Student: What is the most distinctive residue at this site on the CZB domain-containing protein from Acidithiobacillus?

Tutor: An aspartate on a loop, at the edge of an otherwise helical surface. No binder here has been made or assayed, so all structures and outcomes are predictions.

Student: The target sequence is: MRTSTEGFSSLFQQILTQLDRLRFDIDASIDAFAQGEIPPEILLTIAKADDVRWVSQVLEAVAGNDLRFQSDEWADHCACRLGKWMDGPGQEKFGKLPEFVALAEVHPEVHQTGKAVIAAFHSGDSSAVSAGVERLRQLSVLVQEKLDALRGSILSTERVEDSDPVLLTKA

The starting nanobody, numbered sequentially rather than by an antibody scheme, is: QVQLQESGGGLVQPGGSLRLSCAASGTISDEFFLGWYRQAPGKERELVASIFSDGFTNYAESVEGRFTISRDNVKNTLYLQMNSLKPEDTAMYYCRDIVTNSWGQGTQVTVSS

Backbone model:
Amino acid sequence: MRTSTEGFSSLFQQILTQLDRLRFDIDASIDAFAQGEIPPEILLTIAKADDVRWVSQVLEAVAGNDLRFQSDEWADHCACRLGKWMDGPGQEKFGKLPEFVALAEVHPEVHQTGKAVIAAFHSGDSSAVSAGVERLRQLSVLVQEKLDALRGSILSTERVEDSDPVLLTKA
Amino acid sequence: QVQLQESGGGLVQPGGSLRLSCAASGTISDEFFLGWYRQAPGKERELVASIFSDGFTNYAESVEGRFTISRDNVKNTLYLQMNSLKPEDTAMYYCRDIVTNSWGQGTQVTVSS
Repeated sequence: MRTSTEGFSSLFQQILTQLDRLRFDIDASIDAFAQGEIPPEILLTIAKADDVRWVSQVLEAVAGNDLRFQSDEWADHCACRLGKWMDGPGQEKFGKLPEFVALAEVHPEVHQTGKAVIAAFHSGDSSAVSAGVERLRQLSVLVQEKLDALRGSILSTERVEDSDPVLLTKA
Repeated sequence: QVQLQESGGGLVQPGGSLRLSCAASGTISDEFFLGWYRQAPGKERELVASIFSDGFTNYAESVEGRFTISRDNVKNTLYLQMNSLKPEDTAMYYCRDIVTNSWGQGTQVTVSS
């Protein structure tokens, strides 16, 4: 009787709650550092992890495996950190890079596709959910590739500037 | 709300072709997810083809290679080109804006000799 599905589900919920609290604390710490200007290569690495996590949460919600994602509270704001950077400091410093432009074209599609999957799920349309999930997975891979490409471009540019003796001479 | 109106259905012989159109009156988001569905008598409505705003498409296995979904952004119209039609394709065909859950009224396609 104590080994029922009800008992196992309670333990699983306790673990999920503790992991969510830790994740929330980590995210709050990262957001606090955003005003101190996190190095772009670190921010892009975090954004990649945010994308993977967010996509996993959408997939779990539509599979019916995670009760906390059936509420209006579930947040798809992980990509908002990347979006805020791209609309501000990222645009100012790197907006002309082809890799930045390529990322800006794909990033909104992840959000839109996730919303479409959730809408299809709420309408009970398993075929539309499957089509949307397929597209969401493809977009996640593409976003990760664009994030890696942008990170590489930024690092290459910074290495050249640091090594140029002319740039080290002050006016 | 978007309003959707299908056209282009009709009677066609096996092996024939038809092109369905779905005209939208109202706003479809720039980040859309649109689909063609069909319902044969006595069966559940099924997704036949879908298209995302970036041009990616999905097809039911039963129609892949024969049907093509496309969108004309200027005319605000969704198309379904149906080739090599079979009697099994006989159904009422509907277009849908999946994001807003908006449906058209349907157009009948009948494949018979």

Mutations always refer to the binder, and each round modifies the template, the best design so far. In CDR1, E31 rests against the target's Q112. Does E31H affect binding?

Tutor: It seems to: predicted binding improves, and H31 joins the template. It makes no lasting contact, but binder F32 now meets target Q112, and binder F56 meets target E134. Shedding a negative charge may help near the target's E109.

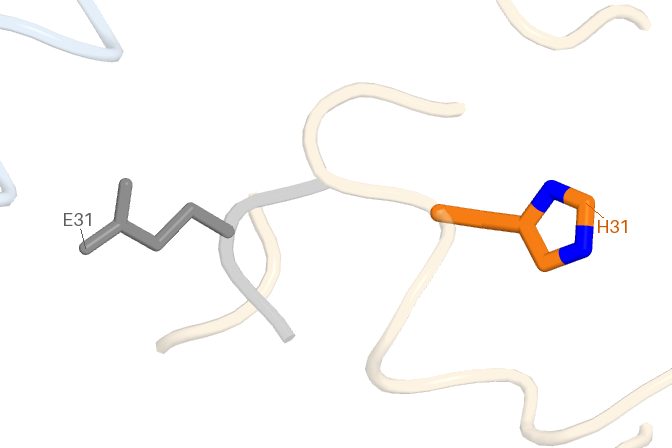
E31H, with the old binder overlaid on the new pose, the old side chain gray and the new orange; target residues, blue in close-ups, are too distant to draw. Throughout, dashed lines are the polar contacts of just the one model drawn; the discussion ignores those that don't recur across predictions.

Student: F56 in CDR2 lies against target E134, R135 and Q138. Is binding preserved, improved or reduced by F56W?

Tutor: Preserved, in the prediction, so the template stays. Tryptophan keeps those neighbors and hydrogen-bonds to Q138, apparently for little gain.

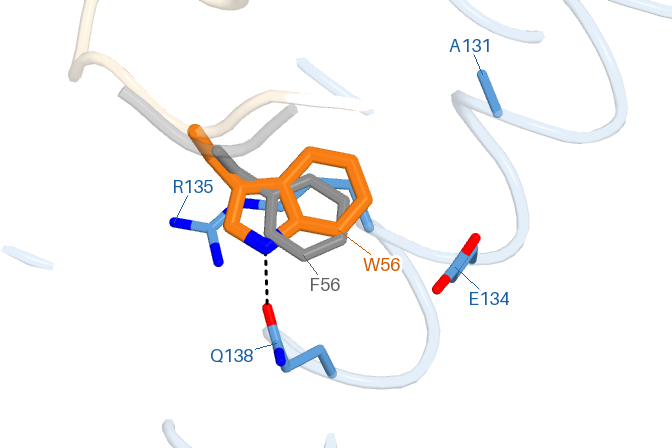
F56W beside target A131, E134, R135 and Q138.

Student: In CDR2, S50 grazes target A131, while F52 covers T113, A131, G132 and R135. CDR3's V99 touches target A116. Is S50F with F52Q and V99L worth pursuing?

Tutor: No, predicted binding is far worse. No reliable pose emerges. Losing a broad ring contact or adding bulk could be responsible.

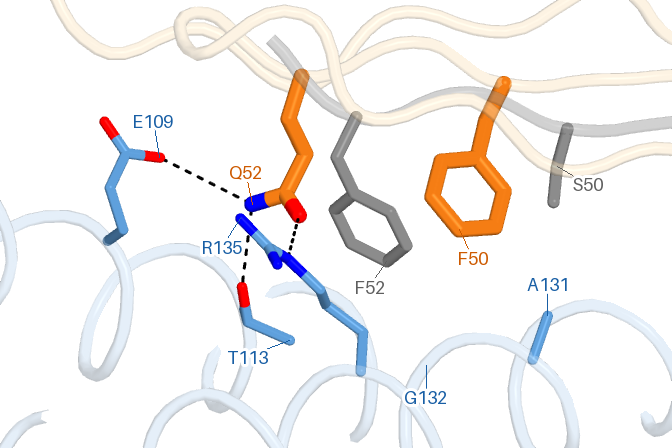
F52Q and S50F near target E109, T113, A131, G132 and R135.

Student: H31 has no stable partner, and F33 in CDR1 touches target A116. CDR2's D54 forms a salt bridge with target R135 but sits near E109. Do H31L, F33W and D54S affect binding?

Tutor: They seem to: predicted binding improves, and all enter the template. L31 stays unengaged. W33 spans target A116, A128, A131 and G132, whose small size probably leaves room for a broad ring. S54 hydrogen-bonds to both E109 and R135, without aspartate's repulsion from E109. Binder F32 gains E109, while binder L47, I98 and V99 lose some packing. No single mutation can take the credit.

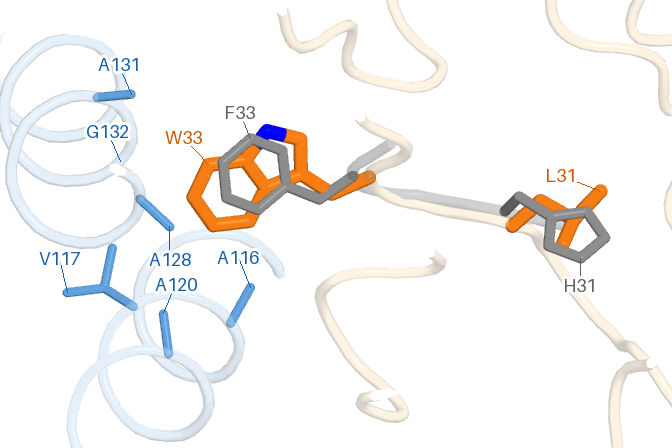
F33W and H31L, with target A116, V117, A120, A128, A131 and G132.

Student: F32 now lies along target E109, Q112, T113 and A116, W33 covers the alanine patch, and S50 skims A131. Where do F32L, W33Y and S50R leave binding?

Tutor: Sharply reduced in the model, with no dependable pose. Both CDR1 side chains shrink as a long, charged one arrives, so the cause is ambiguous.

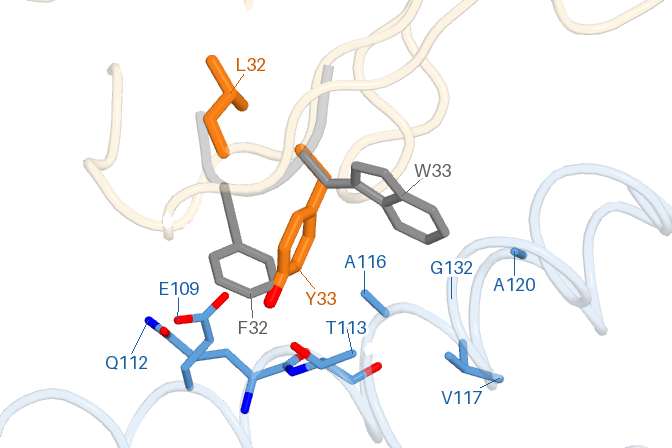
W33Y and F32L overlaid on the earlier pose, near target E109, Q112, T113 and A116.

Student: Is F32Q alone, replacing the ring along that helix, worth pursuing?

Tutor: No, it is predicted to bind far worse. Glutamine retains only target Q112. Although this stretch is largely polar, it seems to favor a flat ring against its side-chain carbons.

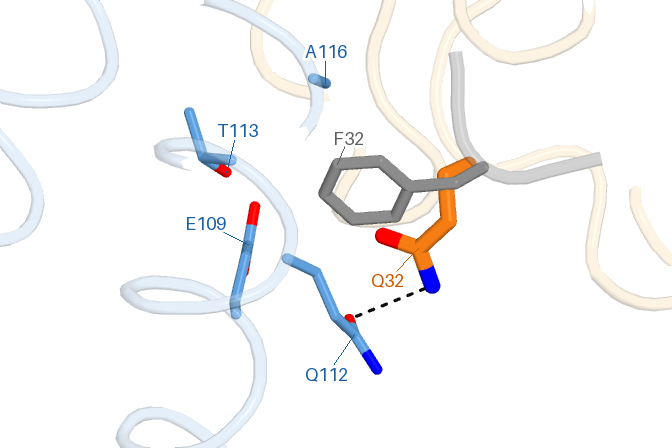
F32Q beside target E109, Q112, T113 and A116.

Student: F52 sits on target T113 and R135. In CDR3, R96 forms a salt bridge with the loop aspartate, target D125, and I98 brushes A128. Do F52Y, R96P and I98L affect binding?

Tutor: They seem to: predicted binding weakens greatly, and placement becomes uncertain. Proline cannot make the salt bridge and may distort the backbone, though the other mutations could contribute.

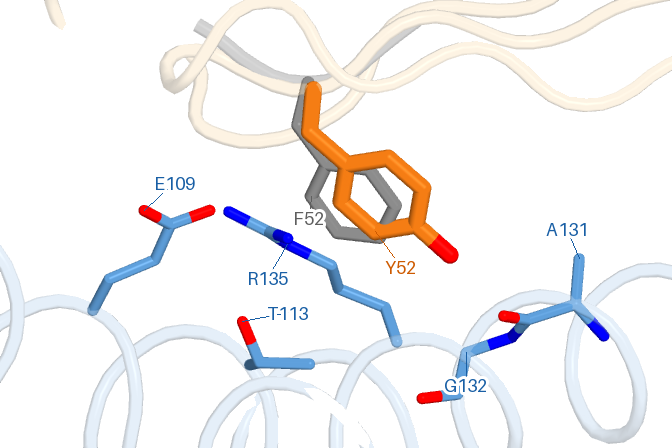
F52Y overlaid on the earlier pose, near target T113, G132 and R135.

Student: With F32 on target E109, Q112, T113 and A116, F52 on T113 and R135, and I98 by A128, how does binding fare after F32Y, F52K and I98M?

Tutor: The model has it heavily reduced, with no settled pose. Lysine might be repelled by R135, or tyrosine's hydroxyl might not fit.

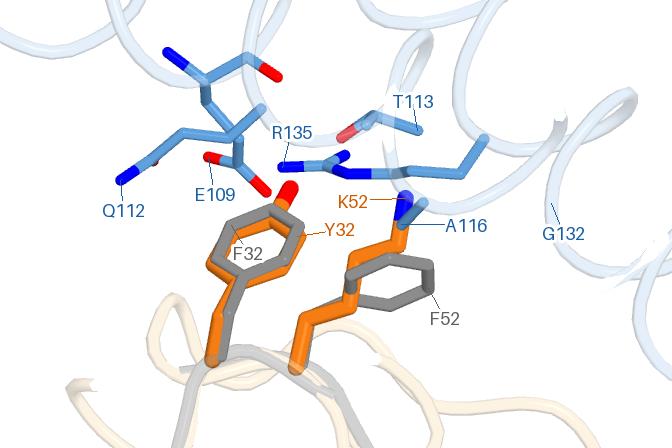
F32Y and F52K overlaid on the earlier pose, near target Q112, T113 and R135.

Student: I98 makes only slight contact with target A128. Is I98W worth pursuing?

Tutor: No, computed binding is far worse, and no trustworthy pose results. A light contact need not mean spare room: tryptophan probably crowds the interface or disturbs CDR3.

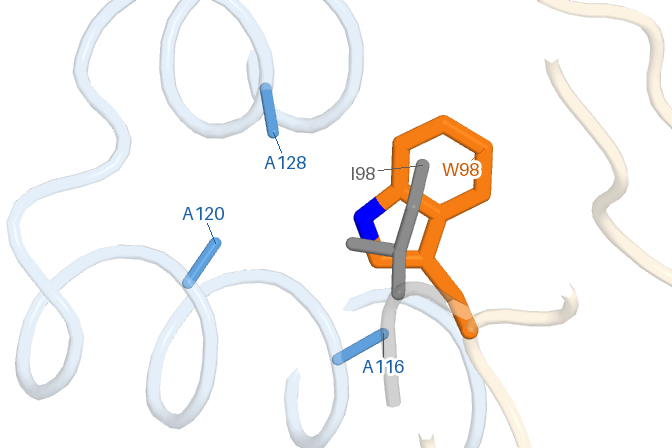
I98W near target A116, A120 and A128.

Student: CDR1's D30 grazes target Q112, F32 lines that same helix, and CDR3's N101 has no regular partner. Do D30N, F32M and N101S affect binding?

Tutor: They seem to: predicted binding weakens. N30 and S101 make no steady contact, and M32 keeps target E109, Q112 and T113 but misses A116. Binder F52 also loses T113, and S54 its bond to E109. Methionine may be only a partial substitute for the ring.

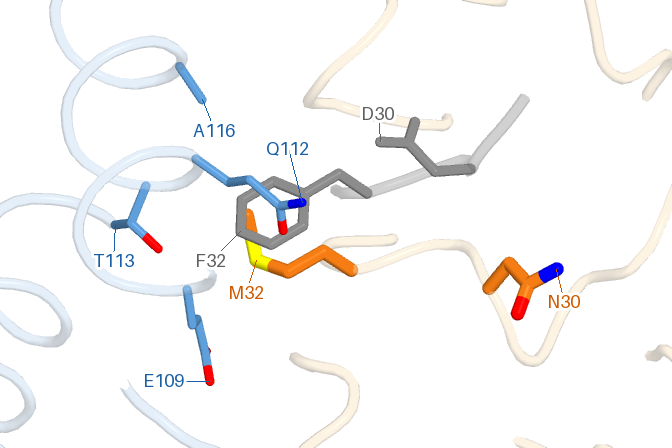
F32M and D30N near target E109, Q112, T113 and A116.

Student: F32 and F52 share target T113, while F52 and F56 share R135. What becomes of binding with F32L, F52I and F56M?

Tutor: It is predicted to fall steeply, without a credible pose. The side chains remain hydrophobic, which suggests that shape matters at one or more of these positions.

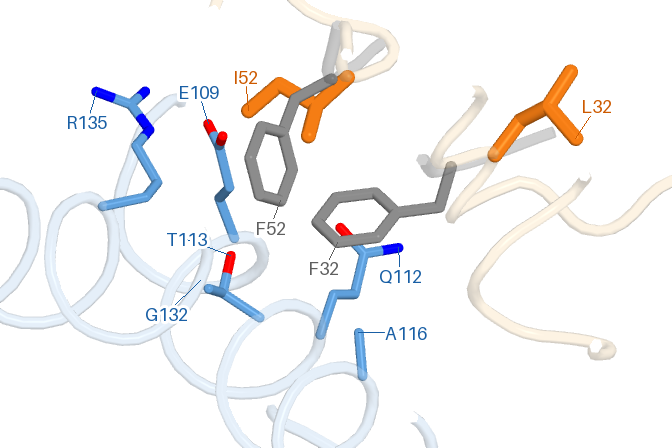
F52I and F32L overlaid on the earlier pose, near target T113, A116 and R135.

Student: S54 bridges target E109 and R135, R96 pairs with D125, and I98 skims A128. Is S54Y with R96N and I98R worth pursuing?

Tutor: No, modelled binding is much worse, and the pose is unresolved. Added bulk or the missing charge at binder position 96 could explain it.

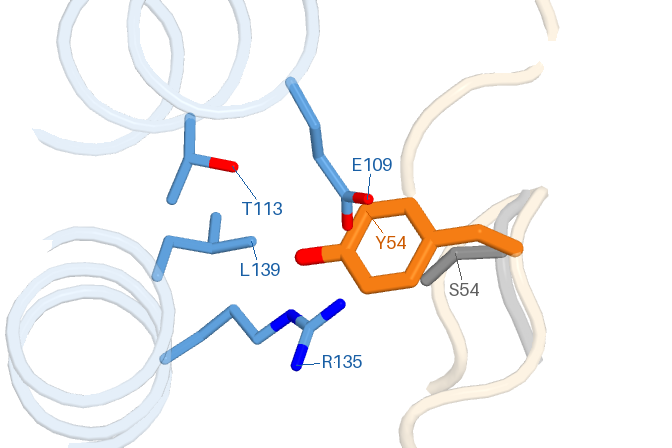
S54Y overlaid on the earlier pose, near target E109, T113, R135 and L139.

Student: F52 and S54 both meet target R135, and R96 holds D125. Do F52W, S54N and R96W affect binding?

Tutor: They seem to: predicted binding drops drastically, with no convincing arrangement. Tryptophan cannot replace the charge facing D125, and the larger CDR2 residues may also fit poorly.

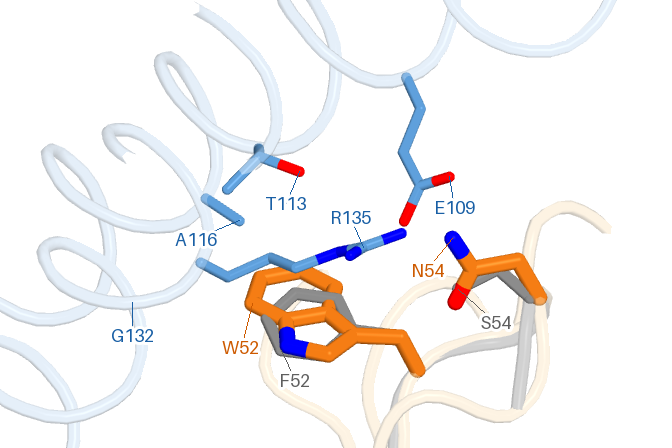
F52W and S54N overlaid on the earlier pose, near target E109, T113 and R135.

Student: S50 lightly touches target A131, S54 bonds to E109 and R135, and V99 grazes A116 and A119. Is binding preserved, improved or reduced by S50R, S54R and V99F?

Tutor: Greatly reduced, by prediction, with no clear pose. Every side chain grows, so crowding is plausible, as is repulsion from target R135.

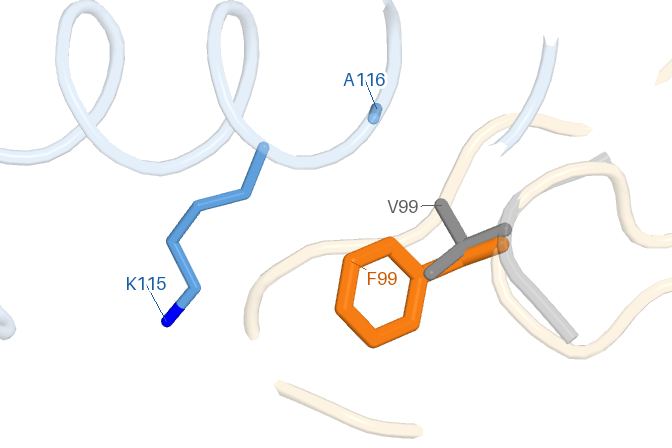
V99F overlaid on the earlier pose, beside target K115 and A116.

Student: F32 still spans target E109, Q112, T113 and A116. Is F32N worth pursuing?

Tutor: No, it is expected to bind far worse. Asparagine holds no stable contact. Like glutamine, it probably offers too little nonpolar surface.

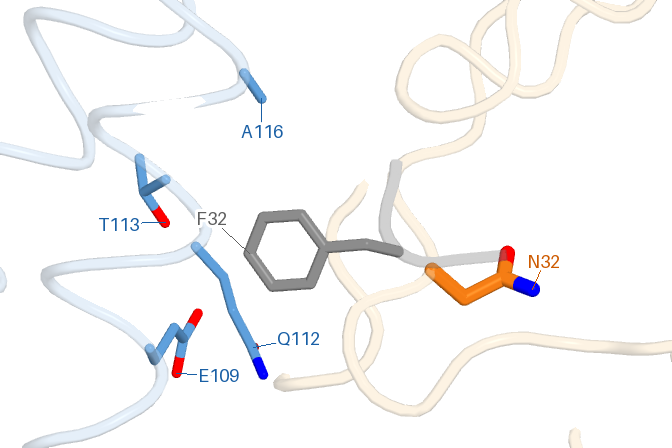
F32N with target E109, Q112, T113 and A116.

Student: W33 covers the target's alanine patch, S50 brushes A131, and F52 meets T113 and R135. Do W33M, S50M and F52Y affect binding?

Tutor: They seem to: predicted binding weakens severely, leaving no reliable pose. Methionine may cover the patch less well than tryptophan, but that mutation is not isolated.

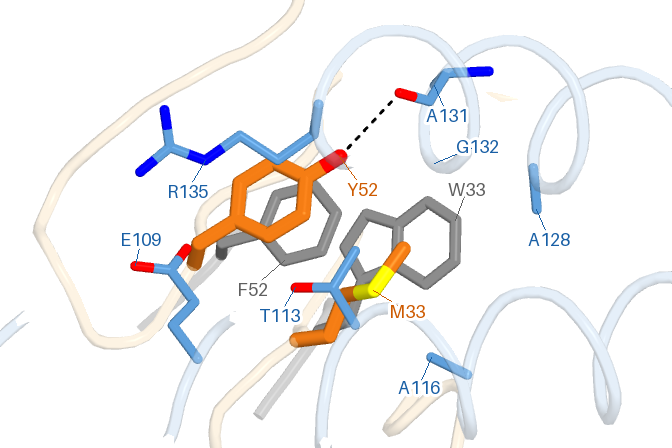
W33M and F52Y near target T113, A116, A128, A131, G132 and R135.

Student: F32 lies along the helix bearing target Q112, S50 skims A131, and F56 contacts R135 and Q138. How does binding respond to F32M, S50G and F56T?

Tutor: It is much reduced in the prediction, with placement uncertain. This is a larger loss than in the earlier F32M round, so the accompanying mutations likely matter.

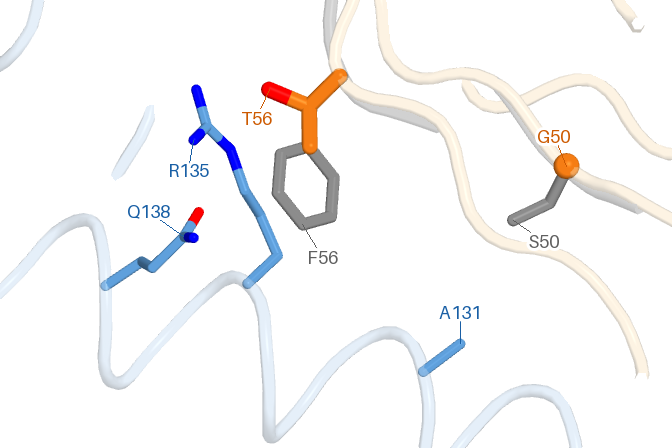
F56T and S50G overlaid on the earlier pose, near target A131, R135 and Q138.

Student: F56 rests on target R135 and Q138, CDR2's N58 touches A131 and hydrogen-bonds to E134, and R96 pairs with D125. Is F56G with N58D and R96K worth pursuing?

Tutor: Yes, it is predicted to bind better and becomes the template. G56 scarcely reaches R135, D58 keeps A131 but loses the E134 bond, and K96 preserves the salt bridge. Binder I98, V99 and N101 now settle against target A128, A116 and S123, respectively. CDR3 may seat more closely, though which mutation allows that is unclear.

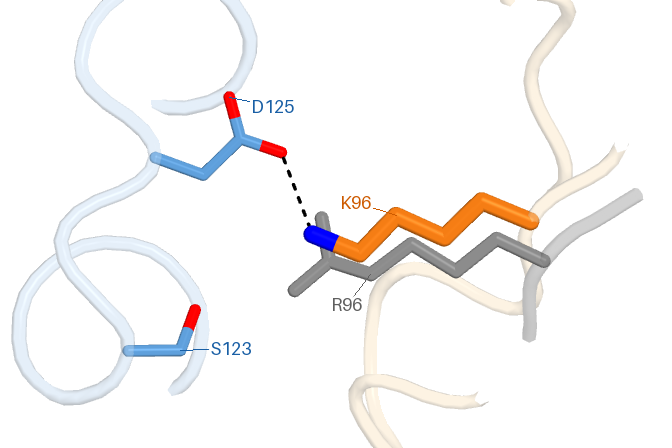
R96K beside target S123 and D125.

Student: Which design is best overall?

Tutor: That last one, carrying E31L, F33W, D54S, F56G, N58D and R96K. Its modelled interface is confident, and its predicted binding far exceeds the starting design's.

Its sequence is: QVQLQESGGGLVQPGGSLRLSCAASGTISDLFWLGWYRQAPGKERELVASIFSSGGTDYAESVEGRFTISRDNVKNTLYLQMNSLKPEDTAMYYCKDIVTNSWGQGTQVTVSS

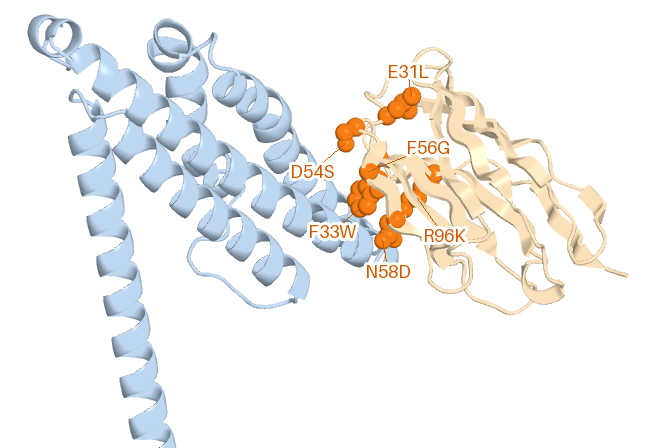
The final complex, with the target pale blue, the binder pale orange and side chains that differ from the start as orange spheres.

Student: So what does this target want from a binder?

Tutor: The predictions favor phenylalanine at binder position 32, along the helix from E109 to A116, and tryptophan at 33, over the alanine and glycine patch. They favor F52 against T113 and R135, and a small, neutral hydrogen-bonding residue at 54 between E109 and R135. Target D125 suits a positive charge at 96, alongside a hydrogen bond from framework Y37. Apart from position 32, those preferences rest on combined mutations or unchanged contacts.

Position 31 needs no contact, and 56 needs no ring. The predictions argue against polar amides at 32 and tryptophan at 98 and, less directly, against enlarging 50, 54 or 99 or removing the charge at 96.